Substitutions in a helical minibinder directed at Rhizophagus MATA-HMG

The target was MATA-HMG from the fungus Rhizophagus, represented by a sequence that may be a single domain of the protein. Its site comprised one face of the C-terminal helix, bearing charged and hydrophobic side chains, together with a nearby loop and the start of an earlier helix.

Target sequence: MDSRERVAQLLYANVQNNANPNPPAVTAALNQVQPLAPPTLTPLDLLTANIINYRNWQQFDGMKVYKYACMLRAQNQRLSYPFHTITHIAVQLWNNSEPDNIKQVYRDIAEETARMYEFHHRRMNNN

Starting binder sequence: SKKKKKLKKELKKLRNESFQTLLKKARKLYKKFRKKGGGNREKLRVATRKVIKDQDKIYDKKKKKIIKKYK

In silico complex, binder last:
Amino acid sequence: MDSRERVAQLLYANVQNNANPNPPAVTAALNQVQPLAPPTLTPLDLLTANIINYRNWQQFDGMKVYKYACMLRAQNQRLSYPFHTITHIAVQLWNNSEPDNIKQVYRDIAEETARMYEFHHRRMNNN
Amino acid sequence: SKKKKKLKKELKKLRNESFQTLLKKARKLYKKFRKKGGGNREKLRVATRKVIKDQDKIYDKKKKKIIKKYK
Repeated sequence: MDSRERVAQLLYANVQNNANPNPPAVTAALNQVQPLAPPTLTPLDLLTANIINYRNWQQFDGMKVYKYACMLRAQNQRLSYPFHTITHIAVQLWNNSEPDNIKQVYRDIAEETARMYEFHHRRMNNN
Repeated sequence: SKKKKKLKKELKKLRNESFQTLLKKARKLYKKFRKKGGGNREKLRVATRKVIKDQDKIYDKKKKKIIKKYK
């Protein structure tokens, strides 16, 4: 079993028991994938990356921006975790590790991105 | 129906032009933010919202003119 698959299995198991400390392999993965503060992402970055689309723009939230930030962090470090592992790491970090003021930055970015997207696309749904 | 079709075409053109103007303004703003190494995020957020709000007003003014033209 690949060590990265093992980390995914440990993350799934550990979600049900938040009171216990994470195993060292999980802690290492969380630290590797966590985006650096302060966030430097802009709404233009998200529009360019096609993260926001006609299906999700009304529900585009800080978690979606944060998942993308985690994916970029992993990509920049050339980590070879599977996409679903990075997604689970991002959820763990968002729920358990990121302070509220940082979360709010990601929520603000998401809102601003959605407003830019709406500016362009809301009229496509008006007959 | 010909009038309605021309109206739709002109509104689509306005929408696209207005969005390209918004992106142009945003690029200038975000380039400055990155040059400062990601400095004051709050200032960026306020400036971004103002750019969007101002462009929305310009778009609405132009849209009203186009609609009036075809009444």

The binder had 71 residues and met the target with two helices. Every complex described here was a computed model, and every binding outcome was a prediction from such models, not a measurement. Each step made one or more substitutions in the best design so far, called the incumbent, and was judged against it.

1. S18F replaced a serine in binder helix 1 that lay against target F119. The substitution seemed to hurt predicted binding severely and was discarded. The variant could not be placed reliably on the target, possibly because the space beside F119 was too small for a second aromatic ring.

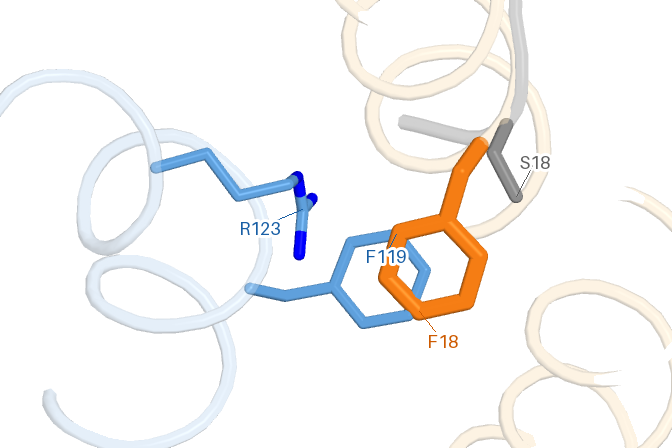
S18F overlaid on the incumbent's pose near target F119 and R123, with the old side chain in gray, the new one in orange and target residues in blue. Only one of the repeated predictions is pictured each time, with dashes for its possible hydrogen bonds; only those that persist from model to model count as bonds in the text.

2. Y30W exchanged a helix 1 tyrosine that touched target T42, P43, L44 and M116. It was predicted to make the binder engage the target far worse, and Y30 was retained. No dependable binding arrangement emerged. The tyrosine sat where the two parts of the site met, and the broader indole may not have fitted that junction.

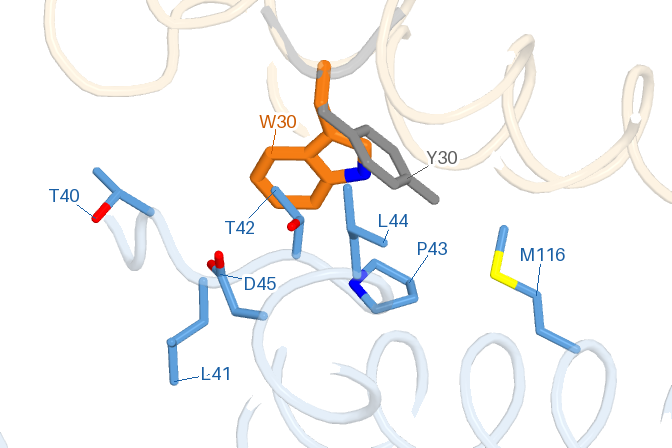
Y30W superimposed on the incumbent's pose, with target residues T40 to D45 and M116.

3. I52Y+D56N altered binder helix 2, where I52 rested on target R115 and M116, and D56 touched target F119 and formed a salt bridge with R122. With both built in, the target was predicted to find the binder a looser partner, and the incumbent stood. The new contacts were uncertain. Crowding by the tyrosine or loss of the negative charge could have been responsible, but the two effects were not separated.

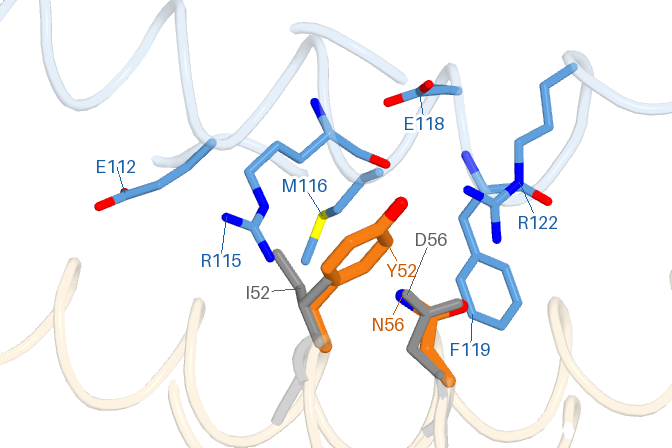
I52Y+D56N laid onto the incumbent's pose, with target residues including R115, M116, F119 and R122.

4. L44V shortened the binder's own L44, a helix 2 residue that only grazed target T42. The change appeared to weaken modelled binding and was not kept. The variant had no well-defined position on the target. So marginal a contact did not explain the loss, although valine's lower preference for helices may have contributed.

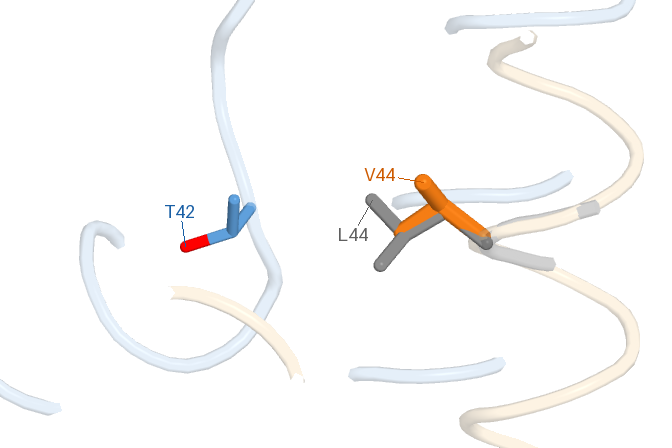
Binder L44V overlaid on the incumbent's pose beside target T42.

5. Y30I returned to the binder tyrosine that spanned target T42, P43, L44 and M116. It made the design bind far worse in the prediction, again without a trustworthy complex, and was dropped. Since both a larger aromatic and a smaller aliphatic residue had fared badly, the junction probably suited the particular shape of tyrosine, and perhaps its hydroxyl.

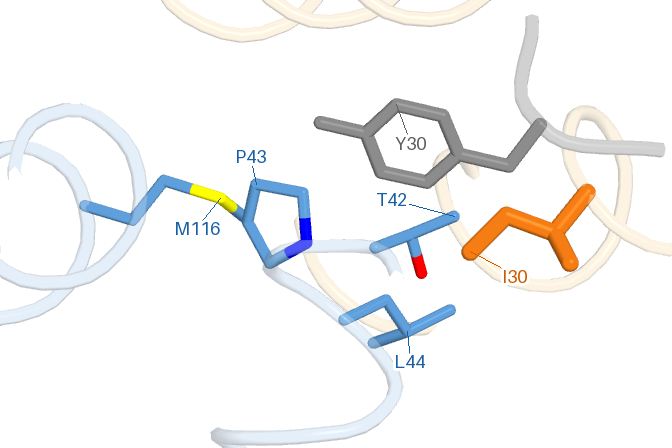
Y30I with target T42, P43, L44 and M116.

6. D56E added a methylene to the binder aspartate that touched target F119 and paired with R122. The target was expected to find this variant a tighter partner, and it became the incumbent. E56 stayed against F119 but formed its salt bridge with target R115, while binder R45 ceased to pack against target E112. The extra reach plausibly let the carboxylate find a better-placed arginine while the aliphatic part of the side chain lay along the ring.

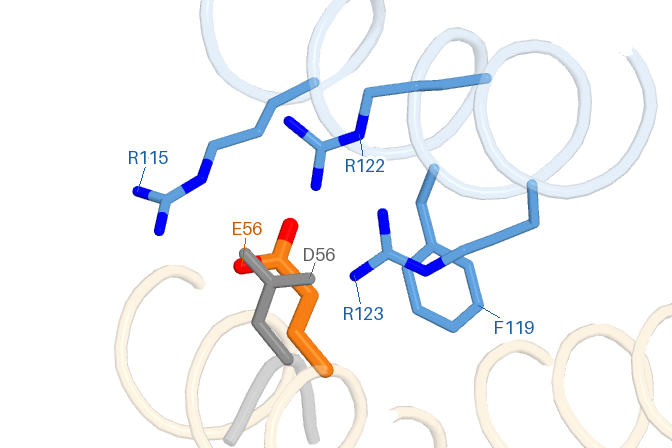
D56E with target R115, F119, R122 and R123.

7. K5R changed a lysine near the binder's N terminus that had no persistent contact with the target. It seemed to help predicted binding and was carried forward with D56E. R5 likewise made no lasting contact, and binder F33 lost its contact with target T42. The interface therefore offered no explanation for the gain.

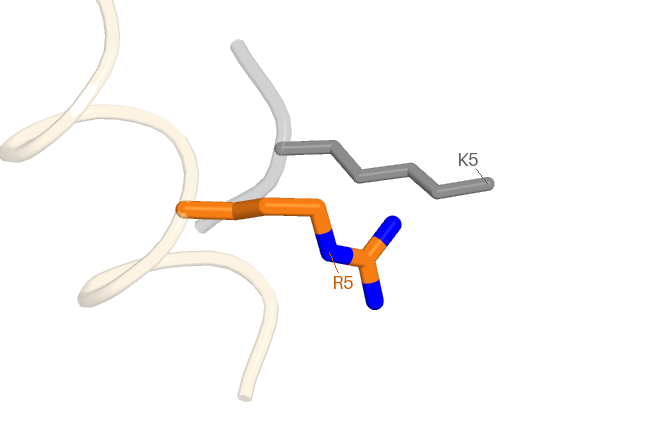
K5R, with no target residue near enough to be drawn.

8. F19L removed a helix 1 aromatic ring that lay against target F119 and H120 in the incumbent. The binder was computed to bind far worse as a result, and F19 was kept. Modelling did not settle on a bound arrangement. Leucine preserved hydrophobicity, so the loss suggested that these two target rings were better matched by a broad, flat side chain.

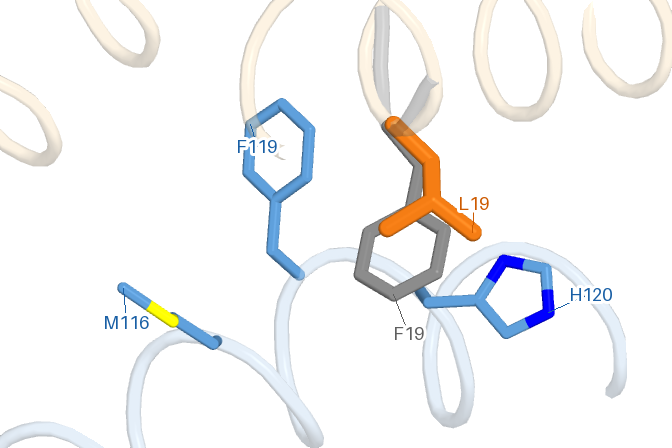
F19L superimposed on the incumbent's pose, with target M116, F119 and H120.

9. F19E+R27V+R34L+Q55S affected both binder helices. F19 had touched target F119 and H120, R27 had leaned on target L44, R34 had paired with target D45, and Q55 had touched target F119. With this set introduced, the target was predicted to find the binder a much looser partner, and the set was rejected. No new contacts could be assigned with confidence. A carboxylate in place of the ring at position 19 was a likely liability, given step 8, but the other substitutions may have added to it.

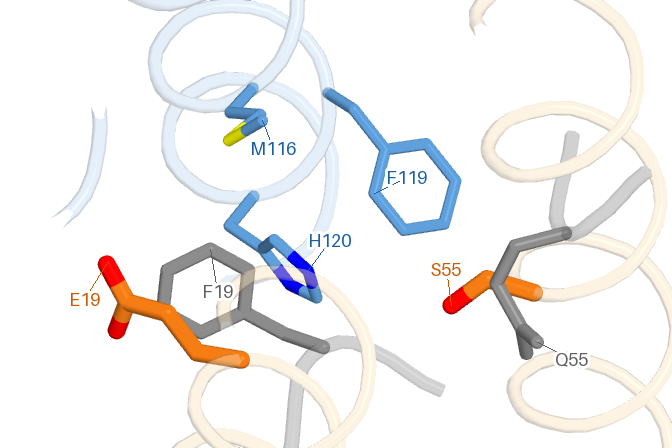
F19E and Q55S, two of this step's substitutions, with target M116, F119 and H120.

10. L11D+F19M+L22I+Q55H changed binder L11, which had no stable target contact, and three binder residues around target F119. Of these, F19 also reached target H120 and L22 reached target M116. The combination seemed to damage predicted binding heavily, leaving the incumbent in place. The variant's placement was unreliable. Reshaping the enclosure around F119, again with loss of the aromatic ring, was a plausible cause, though no substitution could be singled out.

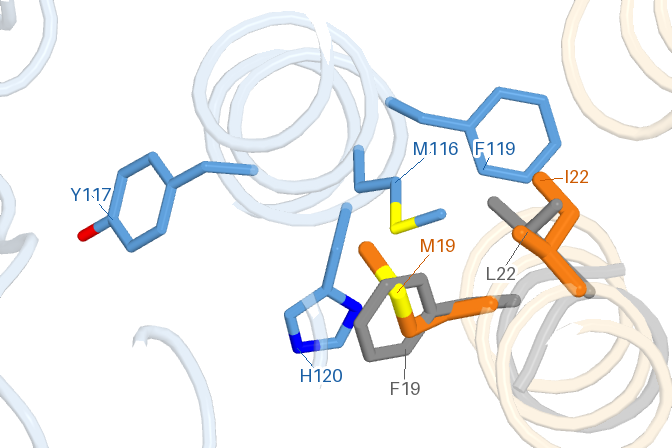
F19M and L22I from this step, overlaid on the incumbent's pose with target M116, Y117, F119 and H120.

11. Y30M+R34N+R41L+E56Y replaced a tyrosine and three charged residues. Binder Y30 had covered target T42, P43 and L44, and binder R34 had paired with target D45. Binder R41 had hydrogen-bonded to the backbone of target P39 and L41 and touched V105 and I109, while binder E56 had engaged target R115 and F119. Together the substitutions made the design bind far worse in the calculation, and none was adopted. No credible complex was obtained, perhaps because the tyrosine ring and several polar anchors were removed at once.

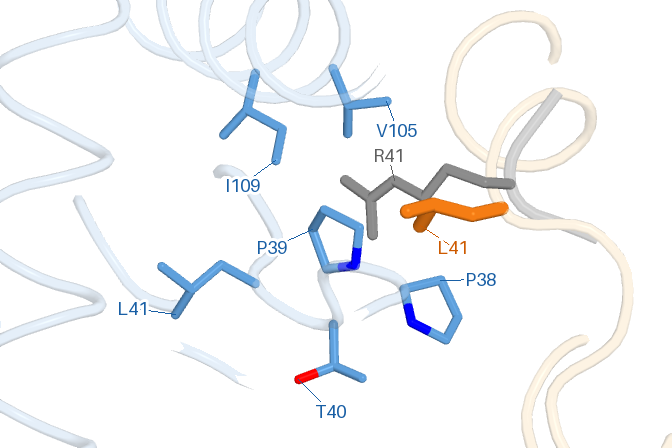
R41L from this step, laid onto the incumbent's pose with target P38 to L41, V105 and I109.

12. F19Y added a hydroxyl to the binder ring that met target F119 and H120. The target was predicted to find the variant an essentially unchanged partner, so the incumbent kept F19. Y19 touched the same target residues. Set beside the leucine, glutamate and methionine variants, this suggested that the aromatic ring was the important feature and that a hydroxyl was merely tolerated.

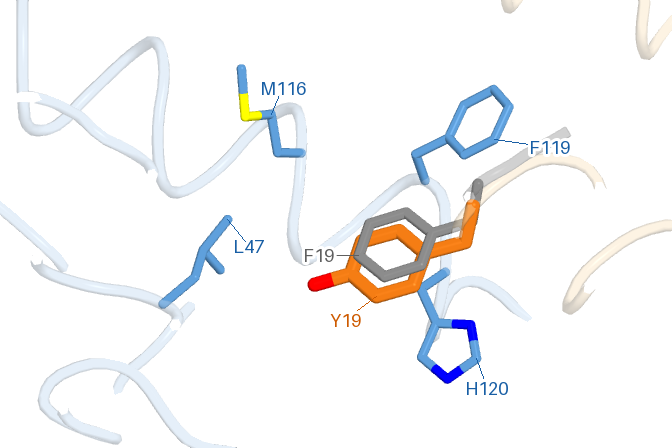
F19Y with target L47, M116, F119 and H120.

13. R15A+R49F removed an arginine from each binder helix. R15 had lain along target R123, M124 and N127, hydrogen-bonding to the backbone of R123 and N127, and R49 had formed salt bridges with target D108, E111 and E112. The pair seemed to help predicted binding greatly and gave the new incumbent. A15 still touched target R123 and M124, and F49 lay across target E111, E112 and R115. Binder K12 and N16 gained contact with target M124, as did binder L23 with target L44. Meanwhile, binder L22 left target M116 and binder R41 lost its backbone hydrogen bonds. The small alanine may have let helix 1 settle closer, and the phenyl ring may have covered the aliphatic stems of the charged target residues. Neither substitution was tested alone, but the result was consistent with exposed salt bridges often contributing little, because water competes for their charges.

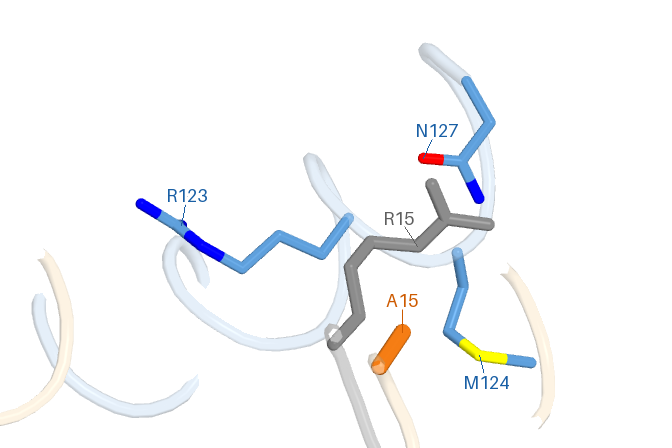
R15A, one of this step's substitutions, with target R123, M124 and N127.

14. L22V+R45K+T48V+K64A involved three interface positions and binder K64, which had no sustained target contact. Binder L22 had touched target F119, binder R45 had touched target D108 and E112 and paired with D108 and E111, and binder T48 had rested on target E112. With these installed, the target was expected to find the binder a tighter partner, and all four were carried forward. V22 and V48 kept their predecessors' contacts, and K45 preserved the salt bridges while lying along D108, E111 and E112. Hydrogen bonds appeared from binder N16 to target H120 and from binder Y30 to target E112, and binder F19 reached target M116. Binder Y30 lost contact with target L44, and binder I52 with target M116. A modest reseating on the C-terminal helix may have produced the gain, which could not be traced to any one substitution.

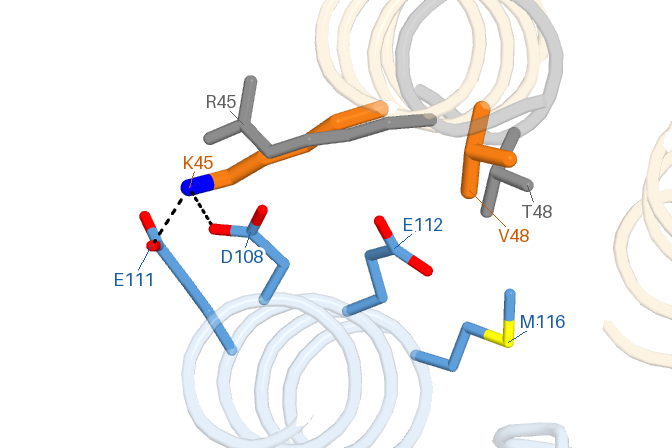
R45K and T48V from this step, with target D108, E111, E112 and M116.

15. K63D reversed the charge of a helix 2 lysine that hydrogen-bonded to target N127. The design was predicted to bind about as well as before, and the incumbent was retained. D63 had no lasting target contact, and binder L11 also lost touch with N127. Interactions with this last residue of the target chain were probably worth little, as chain ends are often mobile.

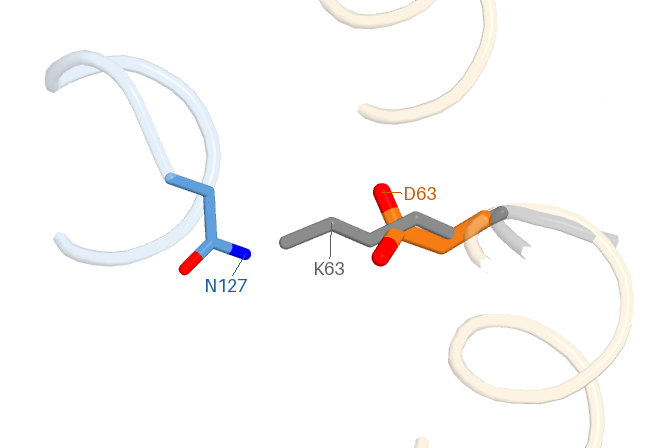
K63D with target N127.

16. S18P placed proline at the helix 1 serine that abutted target F119. The target was predicted to find this binder a looser partner, and S18 stayed. P18 still touched F119, but binder V22 no longer did, and binder N16 lost both its hydrogen bond to target H120 and its contact with M124. Proline cannot donate a backbone hydrogen bond, so it probably distorted the helix and displaced its neighbours.

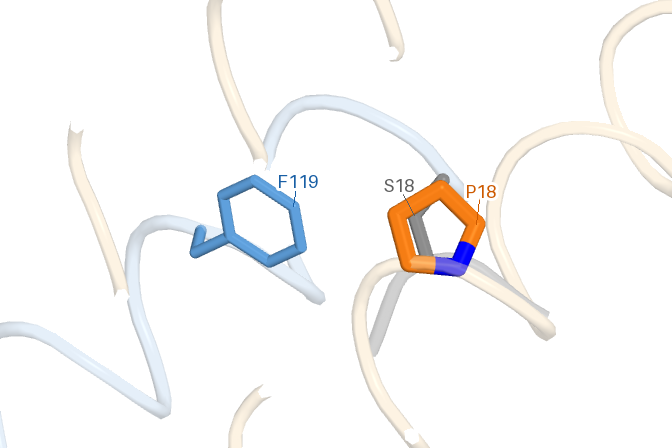
S18P with target F119.

17. K63Y put an aromatic residue in place of the binder lysine bonded to target N127. It seemed to matter little for predicted binding and was not taken up. Y63 did not engage the target consistently, and the hydrogen bond from binder Y59 to N127 also disappeared. As in step 15, this edge of the interface appeared to be dispensable.

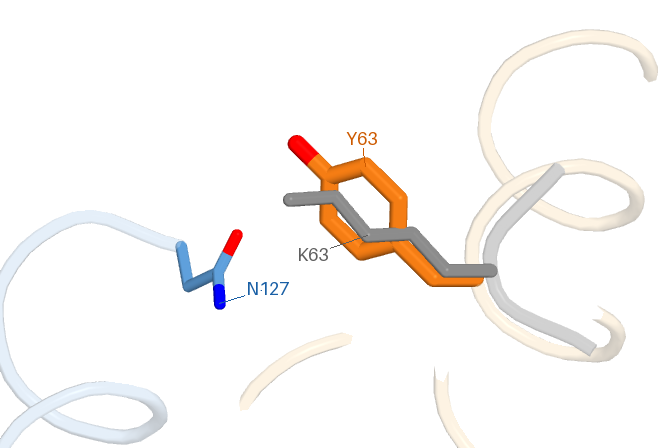
K63Y with target N127.

18. A26V+V48A enlarged binder A26, which only brushed target M116, and trimmed binder V48, which rested on target E112. The pair left the design binding much as before in the model, and the incumbent was unchanged. Binder V26 and V22 now packed against M116, A48 still touched E112, and binder F19 reached target L47. However, binder Y30 lost its contact with M116, and binder E42 came close to the like-charged target D108. The gains and losses may have cancelled.

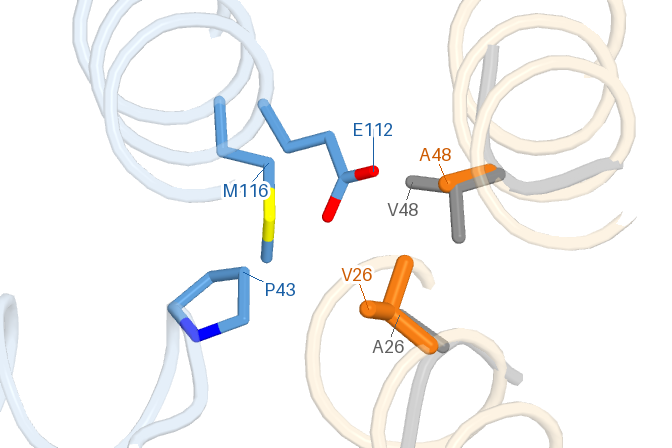
A26V+V48A with target P43, E112 and M116.

The best design overall was the one from step 14. It carried K5R+R15A+L22V+R45K+T48V+R49F+D56E+K64A, had a confidently modelled interface, and was predicted to bind far better than the starting design.

Final binder sequence: SKKKRKLKKELKKLANESFQTVLKKARKLYKKFRKKGGGNREKLKVAVFKVIKDQEKIYDKKKAKIIKKYK

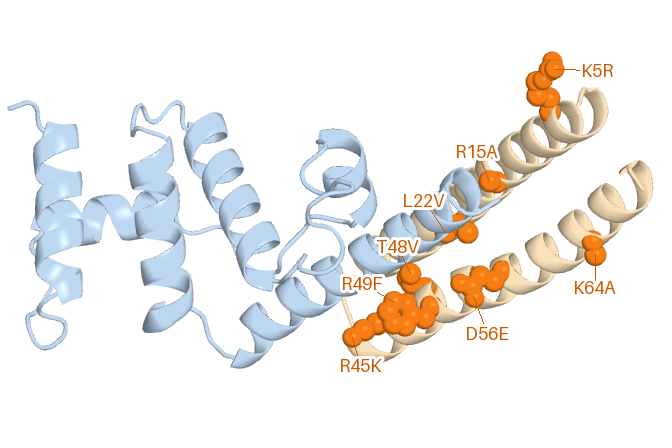
The final complex, with the target in pale blue, the binder in pale orange and side chains that differ from the start as orange spheres.

Taken together, the predictions favored a binder that enclosed target F119 between its two helices, here with S18, F19, V22, Q55 and E56. Binder position 19 called for an aromatic ring, either phenylalanine or tyrosine, against target F119 and H120, and position 18 suited a small residue that left the helix intact. Tyrosine was preferred at position 30, where it linked target T42 and P43 with M116 and hydrogen-bonded to E112. At position 56, glutamate was favored over aspartate and finally paired with target R115 and R123. On the evidence of combined substitutions only, the predictions also favored a small residue at position 15 beside target R123 and M124, a phenyl ring at 49 over target E111, E112 and R115, and a retained positive charge at 45 facing target D108 and E111. Position 63 tolerated both an acidic and an aromatic replacement. The binder changes to avoid, according to the models, were bulk or proline at 18, loss of the ring at 19, replacement of the tyrosine at 30, valine at 44, and tyrosine at 52 combined with asparagine at 56.